Designing a minibinder against a MarR family winged helix-turn-helix transcriptional regulator from Pigmentiphaga sp.

Target sequence: MSTSRPLPRSSQPDACPWLDADASTAPLDLDDYPVSLLQRVASAAQQDITRVYAKAHGLTPTEWRLIARLAQWKNPPMQLSRLCRMTGVDKAQAGRVLRGLERRGLVSLRDDQAHGRRIVVDVTVQGRAIARRLFPIAQQTQLALLEVLTPQEKAAMYSGLNKLLKALGKPVLRTVKEPE

Starting binder sequence: MIKIEKFRLGDKKIIIIVDEEKDYKDTSIIIFENGKLQSLRYLEIYKINKNEVKVNVVIVKRDGSEKKYEEKVPLKEIEKNREKYLKLFLSLD

Predicted complex (target, then binder):
Amino acid sequence: MSTSRPLPRSSQPDACPWLDADASTAPLDLDDYPVSLLQRVASAAQQDITRVYAKAHGLTPTEWRLIARLAQWKNPPMQLSRLCRMTGVDKAQAGRVLRGLERRGLVSLRDDQAHGRRIVVDVTVQGRAIARRLFPIAQQTQLALLEVLTPQEKAAMYSGLNKLLKALGKPVLRTVKEPE
Amino acid sequence: MIKIEKFRLGDKKIIIIVDEEKDYKDTSIIIFENGKLQSLRYLEIYKINKNEVKVNVVIVKRDGSEKKYEEKVPLKEIEKNREKYLKLFLSLD
């Protein structure tokens, strides 16, 4: 006597369609594409977390992403191109946002005469003060997000994300110099 | 100096961040409900000059709504108005 008909694997949280995916026999659903899931997580975190705390200090999420990197950069000023690579912000957009922040006295922009029209950026005292207030808040919200994961899930996700970035030729650029 | 305290009240997780220096005190309260960020409240008190301080209160909720209050007060009167600012800061409306 048998009740052995299994539940569909896709209906369970621990069923991972990536493990058995095959273009012919078990194609990935569009909503299970790694890029689809990563984009949903990033968008939700930006909309539901970063927007809230950044707005309290008069910043958009993009403005905060730029200021945060500038405030932690150990060798100011930073080249605009490096800031864009670290943040993933398009260079034209970053330029417009940084000009707005400069008019507010939060960053400074100047041409690097030694390299022609290269633009370098630094955060001002006022911008650093805002970053000082936001870093503890940002830290606590990121830690709260991680609390939904087990230690094993954290380790696997961190390793997996870095492997994907390396395969795409976009390894993480650290704000501080890494040992090794 | 930055101090962080965390509390759990039922379905709410409350994180209080206080940053106090000689010339300013900032208090931020982050409220999570059912695992979701619901609001941030921010109270800033800082010296403008030797005789005046500025008080800023900002409340931002998950839906993007915000309330702001700003006042300059004589330094001599900040303790006199302490209960007023605490009530304003703790107001959810």
């Amino acid at each position: 006597m048998s009740t052995s008909r299994p539940l569909p694997r896709s209906s369970q949280p621990d069923a991972c369609p990536w493990l058995d995916a095959d273009a012919s026999t078990a194609p990935l659903d569009l909503d299970d594409y790694p890029v689809s899931l990563l984009q949903r997580v990033a968008s939700a975190a930006q909309q539901d977390i970063t927007r809230v705390y950044a707005k309290a200090h008069g910043l958009t999420p993009t403005e905060w992403r730029l200021i945060a990197r500038l405030a932690q950069w150990k060798n100011p000023p930073m080249q605009l191109s490096r800031l864009c690579r670290m943040t993933g912000v398009d260079k034209a957009q970053a330029g417009r946002v940084l000009r707005g922040l400069e008019r507010r006295g939060l960053v400074s922009l100047r041409d690097d005469q030694a390299h022609g029209r290269r633009i370098v950026v630094d955060v001002t005292v006022q911008g650093r003060a805002i970053a000082r207030r936001l870093f503890p808040i940002a830290q606590q919200t990121q830690l709260a997000l991680l609390e939904v994961l087990t230690p094993q899930e954290k380790a696997a996700m961190y390793s997996g994300l870095n492997k994907l970035l390396k395969a795409l030729g976009k390894p993480v650029l650290r704000t501080v110099k890494e040992p090794e | 100096m930055i101090k962080i305290e965390k509390f759990r009240l039922g379905d709410k997780k409350i994180i209080i961040i206080v940053d106090e220096e000689k010339d300013y005190k900032d208090t931020s309260i982050i409220i999570f409900e059912n695992g979701k960020l619901q609001s941030l409240r921010y109270l800033e008190i800082y010296k403008i000059n030797k005789n005046e301080v500025k008080v800023n209160v900002v409340i931002v909720k998950r839906d993007g709504s915000e309330k702001k209050y700003e006042e300059k007060v004589p330094l001599k009167e900040i303790e006199k108005n302490r209960e007023k600012y605490l009530k304003l800061f703790l107001s959810l409306d």

All structures and binding outcomes described here came from computation, and none was measured.

1. The first mutant changed V to A at position 58, in binder strand 5, where valine lay against target A56. Predicted affinity rose, and this became the parent sequence. Alanine kept no steady contact, but binder I2, I17 and Y24 gained packing on target P136, Q140 and R132, respectively, while three polar links to target R132 and R133 disappeared. The smaller side chain may have let the sheet settle differently.

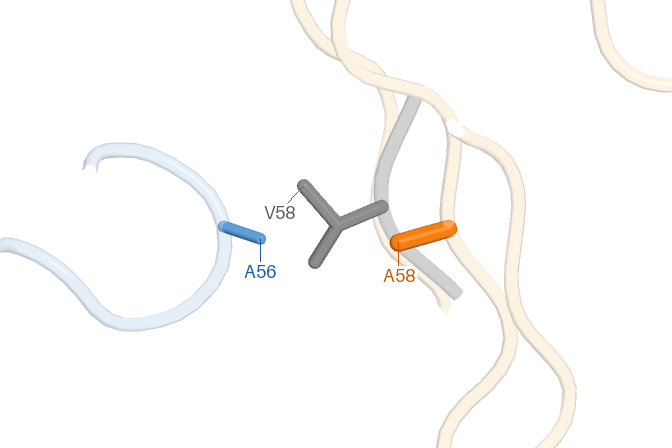
V to A at position 58 beside target A56, with the old side chain gray, the new one orange and target residues blue. Dashes in these pictures mark polar contacts in a single prediction; a bond that most other predictions lack is treated as absent in the text.

2. Two substitutions came together: D to Q at position 19 and S to E at position 39. The aspartate grazed target R132 and P136, and the serine had no lasting contact. The mutant was predicted to bind more weakly and was dropped. Glutamine hydrogen-bonded to the backbone of target R132 and packed on P136, while glutamate made no steady contact. Packing on target V52 and Y53 decreased elsewhere, perhaps outweighing these gains.

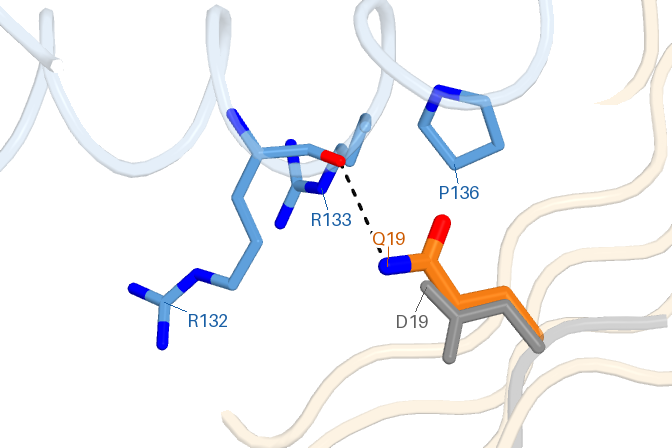
D to Q at position 19, with target R132, R133 and P136.

3. This mutant combined I to L at position 30, R to N at position 62 and V to I at position 73. The isoleucine packed on target I137, and the valine had no steady contact. The arginine, in a loop, formed a salt bridge with target D48 and contacted R51 and V52. The calculation favored the mutant, which became the parent sequence. Leucine still met target I137, position 73 stayed uninvolved, and asparagine replaced the salt bridge with hydrogen bonds to target D48 and R51. A neutral residue may suit that mixed-charge patch, although no substitution was tested alone.

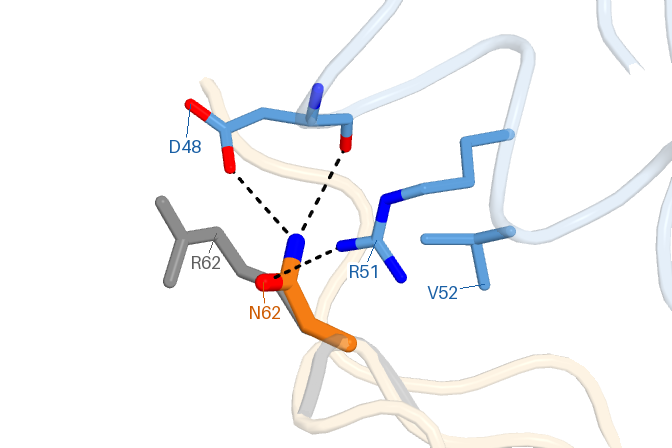
R to N at position 62, with target D48, R51 and V52.

4. The substitutions were I to V at position 15, D to E at position 19 and Y to E at position 46. The old residues, respectively, packed on target Q140, paired with R132 and packed on R133. Predicted affinity fell sharply, and the parent sequence was kept. No reliable complex emerged, so the loss could not be traced to particular contacts.

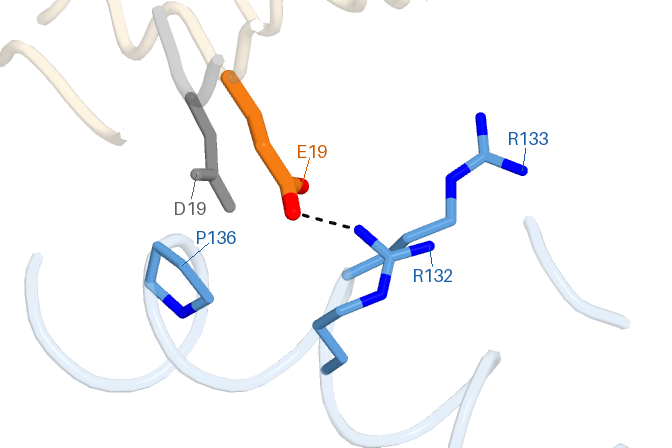
D to E at position 19, with target R132, R133 and P136.

5. Next came L to Q at position 37, E to L at position 44 and V to A at position 60. The leucine, in strand 4, packed on target V52 and Y53 and shared a backbone hydrogen bond with D48. The glutamate engaged target H57 and R133, and the valine covered V52, K55 and A56. The calculation strongly disfavored this mutant and could not place it confidently. Weakening two nonpolar contacts around target V52 while removing a salt bridge was a plausible cause.

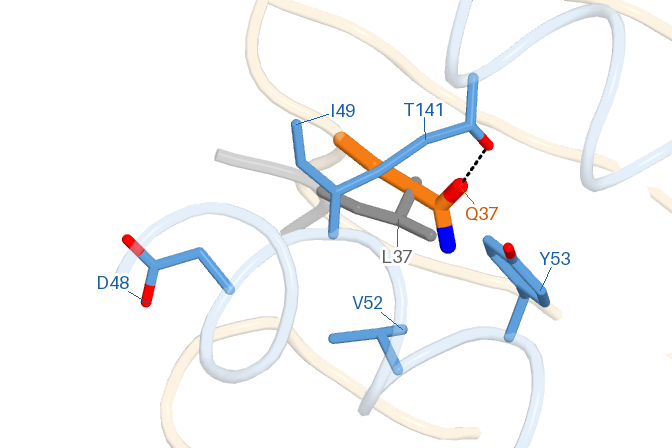
L to Q at position 37, with target D48, I49, V52, Y53 and T141.

6. This mutant carried F to N at position 32, V to W at position 60 and G to P at position 64. Phenylalanine rested on target T141 and A144, valine on V52, K55 and A56, and glycine brushed R51 and K55. The set was predicted to be very harmful, and the binding arrangement became uncertain. Lost aromatic packing, crowding by tryptophan or backbone strain from proline could each have contributed.

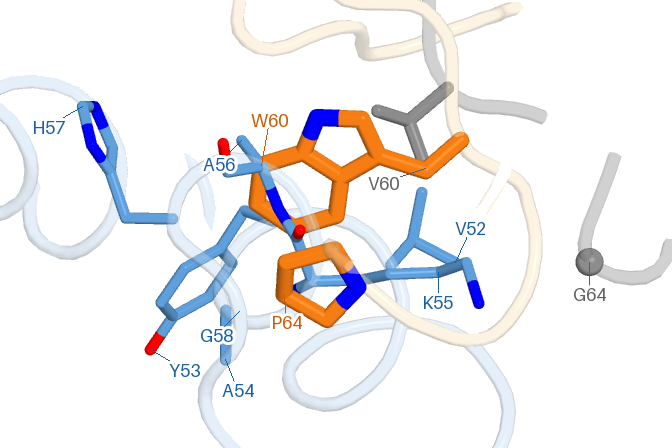
V to W at position 60 and G to P at position 64, overlaid on the parent pose beside target V52 through G58.

7. The changes were L to M at position 40, which packed on target Y53 and I137, and N to L at position 62, which engaged D48, R51 and V52. They were predicted to be harmless but brought no gain, so the parent sequence stayed. Methionine kept both partners. Leucine packed on target D48 and V52 and retained the backbone hydrogen bond to R51, suggesting that asparagine's side-chain hydrogen bonds were replaceable.

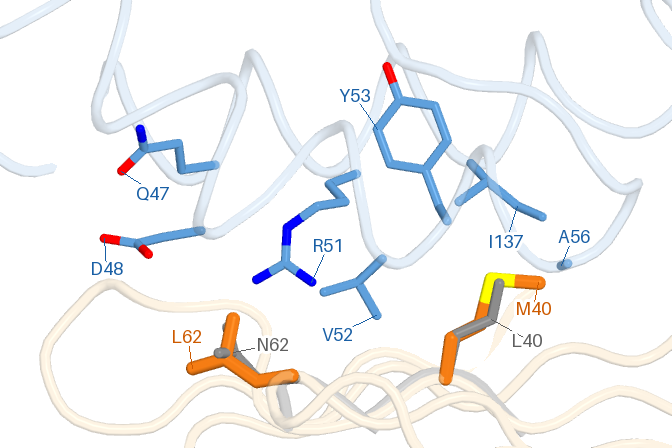
N to L at position 62 and L to M at position 40, with target residues including D48, R51, V52, Y53 and I137.

8. Here Y to L at position 46 accompanied K to Q at position 61. Tyrosine lay against target R133, whereas lysine only skimmed V52. The mutant was predicted to bind much more weakly and was set aside. Glutamine behaved like the lysine, but leucine lost hold of target R133, and contacts with R132 and A56 were rearranged or lost. Losing the arginine contact may have unsettled this end of the interface.

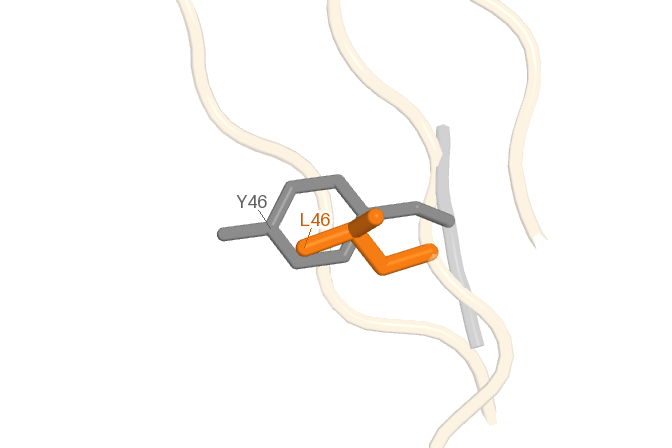
Y to L at position 46, with the old binder overlaid on the new pose and no target residue near enough to draw.

9. This mutant paired D to W at position 26 with L to Y at position 37. Aspartate formed a salt bridge with target R132, and leucine contacted D48, V52 and Y53. Predicted affinity fell steeply, leaving the parent sequence in place. Tryptophan packed on target H57, R133 and I137, and tyrosine on I49, V52 and T141, but both the salt bridge and the backbone bond to D48 were gone. The bulky rings probably displaced better-fitting contacts.

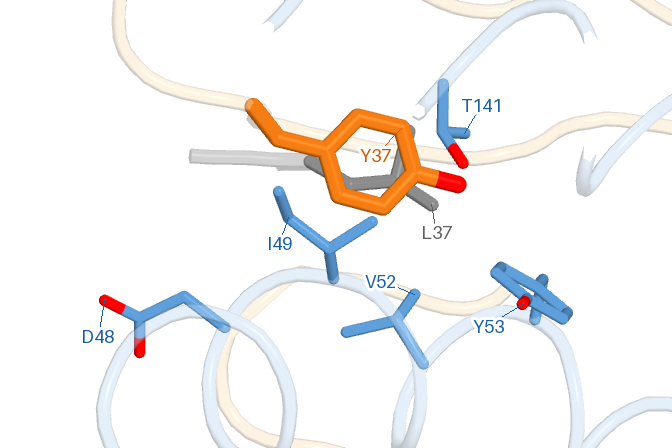
L to Y at position 37, with target D48, I49, V52, Y53 and T141.

10. The substitutions were E to R at position 21, which had no stable partner, and Y to T at position 46, which packed on target R133. The mutant was predicted to bind more tightly and became the parent sequence. Threonine both packed on and hydrogen-bonded to target R133, so a small hydroxyl side chain may suit this spot. The new arginine sat near target R132, normally a repulsive arrangement, while binder D23 took over the salt bridge to R132 from binder D19 and D26. Neither substitution could be credited separately.

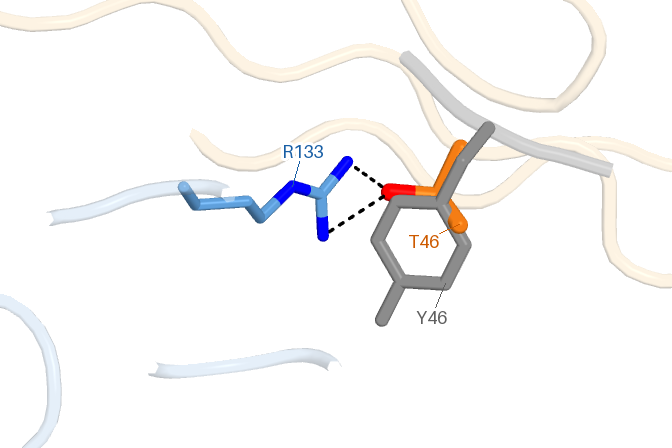
Y to T at position 46, with target R133.

11. Three side chains were shortened: I to V at position 15, D to S at position 26 and E to G at position 44. They had, respectively, packed on target Q140, paired with R133 and hydrogen-bonded to H57. The calculation heavily disfavored the mutant and yielded no trustworthy pose. Removing two acids near target R133 may have mattered, as may the valine, which also appeared in mutant 4.

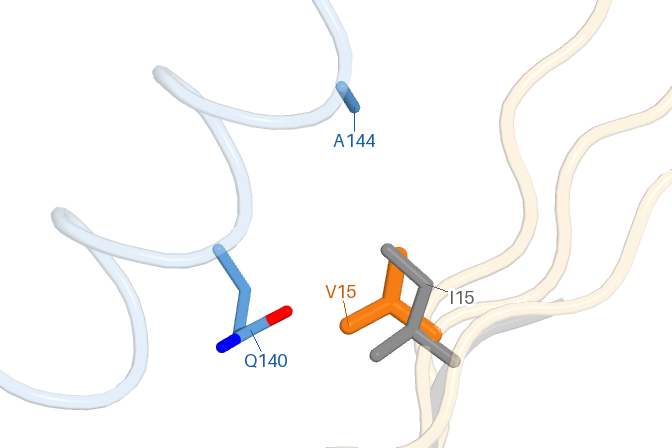
I to V at position 15, overlaid on the parent pose with target Q140 and A144.

12. This mutant contained I to L at position 4, D to M at position 23 and I to Y at position 45. The original residues packed on target Q140, formed a salt bridge with R132 and grazed R133, in that order. Predicted affinity fell a long way, and the mutant was discarded. Leucine preserved its contact, but methionine and tyrosine made no steady ones. Lost polar links to target R132, E147 and H57 offered a likely explanation.

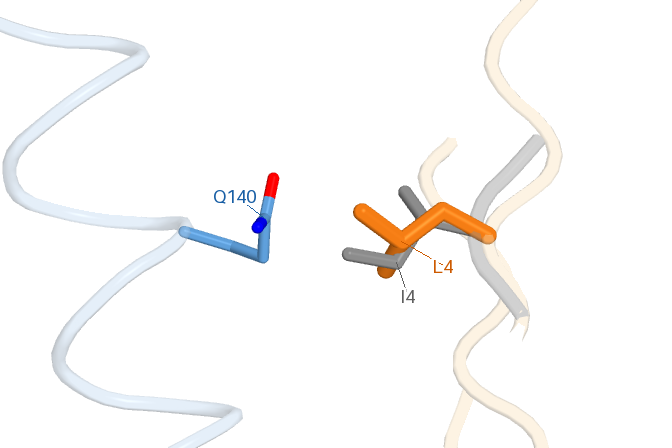
I to L at position 4, with target Q140.

13. A single substitution, L to H at position 37, replaced the residue that packed on target V52 and Y53 and bonded through its backbone to D48. It was predicted to be severely harmful, and no dependable complex was found. This isolated position 37 as sensitive: a flat, polar ring probably could not reproduce leucine's fit on that nonpolar patch.

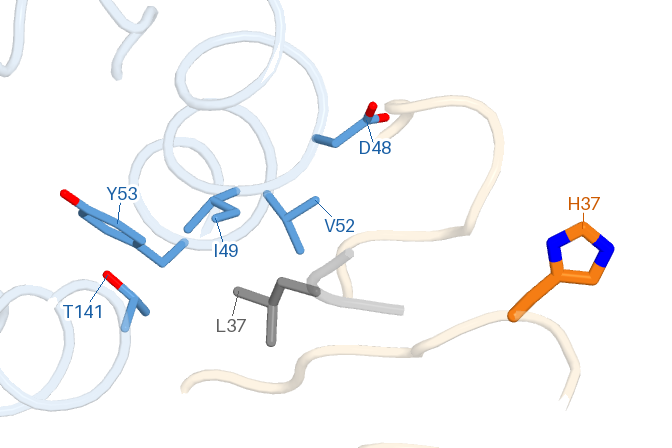
L to H at position 37, overlaid on the parent pose with target D48, I49, V52, Y53 and T141.

14. The changes were K to S at position 13, L to M at position 30 and K to P at position 36. These positions had supplied a salt bridge to target E147, packing on I137 and packing on D48, respectively. The mutant was predicted to bind far more weakly, with its placement unresolved. The missing charge pair or a proline distorting strand 4 could have been responsible.

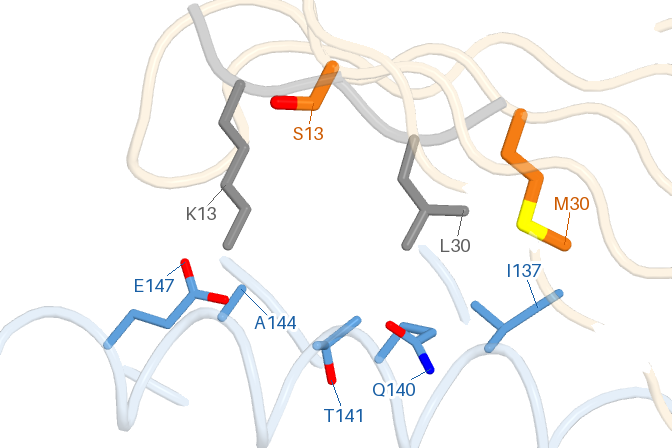
L to M at position 30 and K to S at position 13, overlaid on the parent pose with target I137, Q140, T141, A144 and E147.

15. This mutant joined D to L at position 19 with L to P at position 37. Aspartate lightly touched target R132 and P136, while leucine held D48, V52 and Y53. The calculation strongly disfavored the pair and gave no convincing pose. Proline lacks a backbone NH and fits strands poorly, so it may have disrupted both the hydrogen bond and the packing.

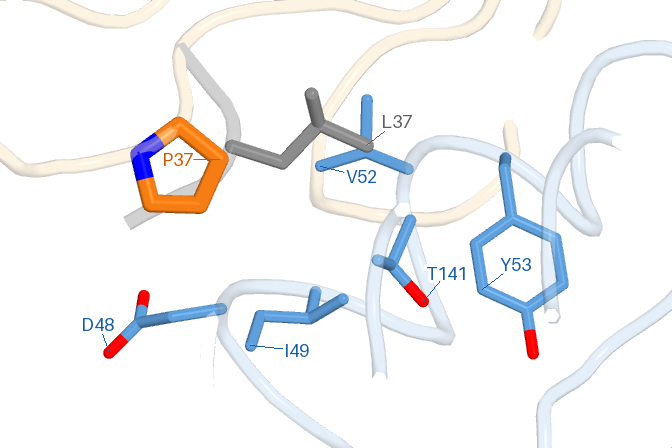
L to P at position 37, overlaid on the parent pose with target D48, I49, V52, Y53 and T141.

16. The substitutions were I to K at position 15, Y to L at position 42 and E to I at position 66. Isoleucine packed on target Q140, tyrosine packed on A56 and hydrogen-bonded to its backbone, and glutamate brushed K55. Predicted affinity fell greatly, so the parent sequence was retained. The new lysine bonded to target Q140 and E147, but binder K6 lost those same partners. The new isoleucine packed on target K55, while leucine scarcely reached A56. The lysine apparently only replaced existing links, leaving the loss of tyrosine's hydrogen bond uncompensated.

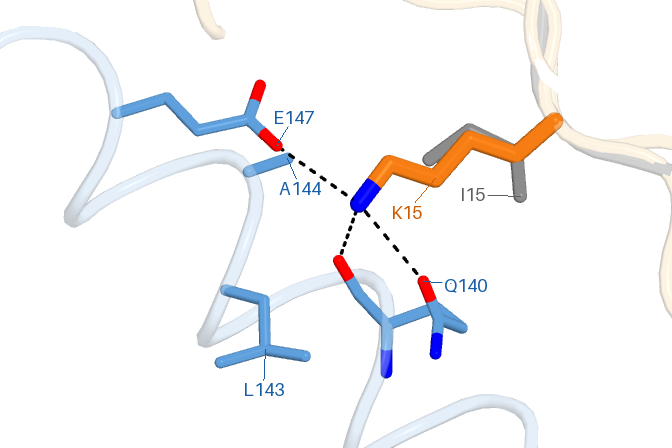
I to K at position 15, with target Q140, L143, A144 and E147.

The best design was mutant 10, which accumulated the substitutions of mutants 1, 3 and 10. It had a confidently modelled interface and was predicted to bind much more tightly than the starting binder.

Final binder sequence: MIKIEKFRLGDKKIIIIVDERKDYKDTSILIFENGKLQSLRYLEITKINKNEVKVNVAIVKNDGSEKKYEEKIPLKEIEKNREKYLKLFLSLD

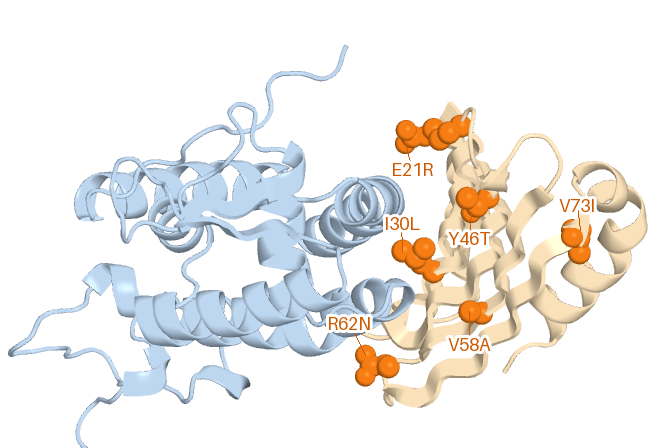
The final complex, with the target pale blue, the binder pale orange and side chains that differ from the start as orange spheres.

Overall, the predictions favored a binder sheet laying nonpolar side chains across the target's helices. The clearest preference was leucine at binder position 37, against target V52 and Y53. Binder V60, L30 and F32 extended this surface over target A56, I137 and T141, and binder I4, I15 and I17 covered target Q140. Methionine appeared acceptable at position 40, alanine was favored at 58, and asparagine or leucine served at 62.

Around that core, the favored design placed acids at binder positions 23, 26 and 44 toward target R132, R133 and H57, and lysines at 6 and 13 toward target E147. Hydroxyl-bearing residues at 42 and 46 met target A56 and R133. The predictions argued against bulky, polar or proline replacements at 37, prolines in the contacting strands, and stripping away the charged rim, although most of these lessons came from combined substitutions.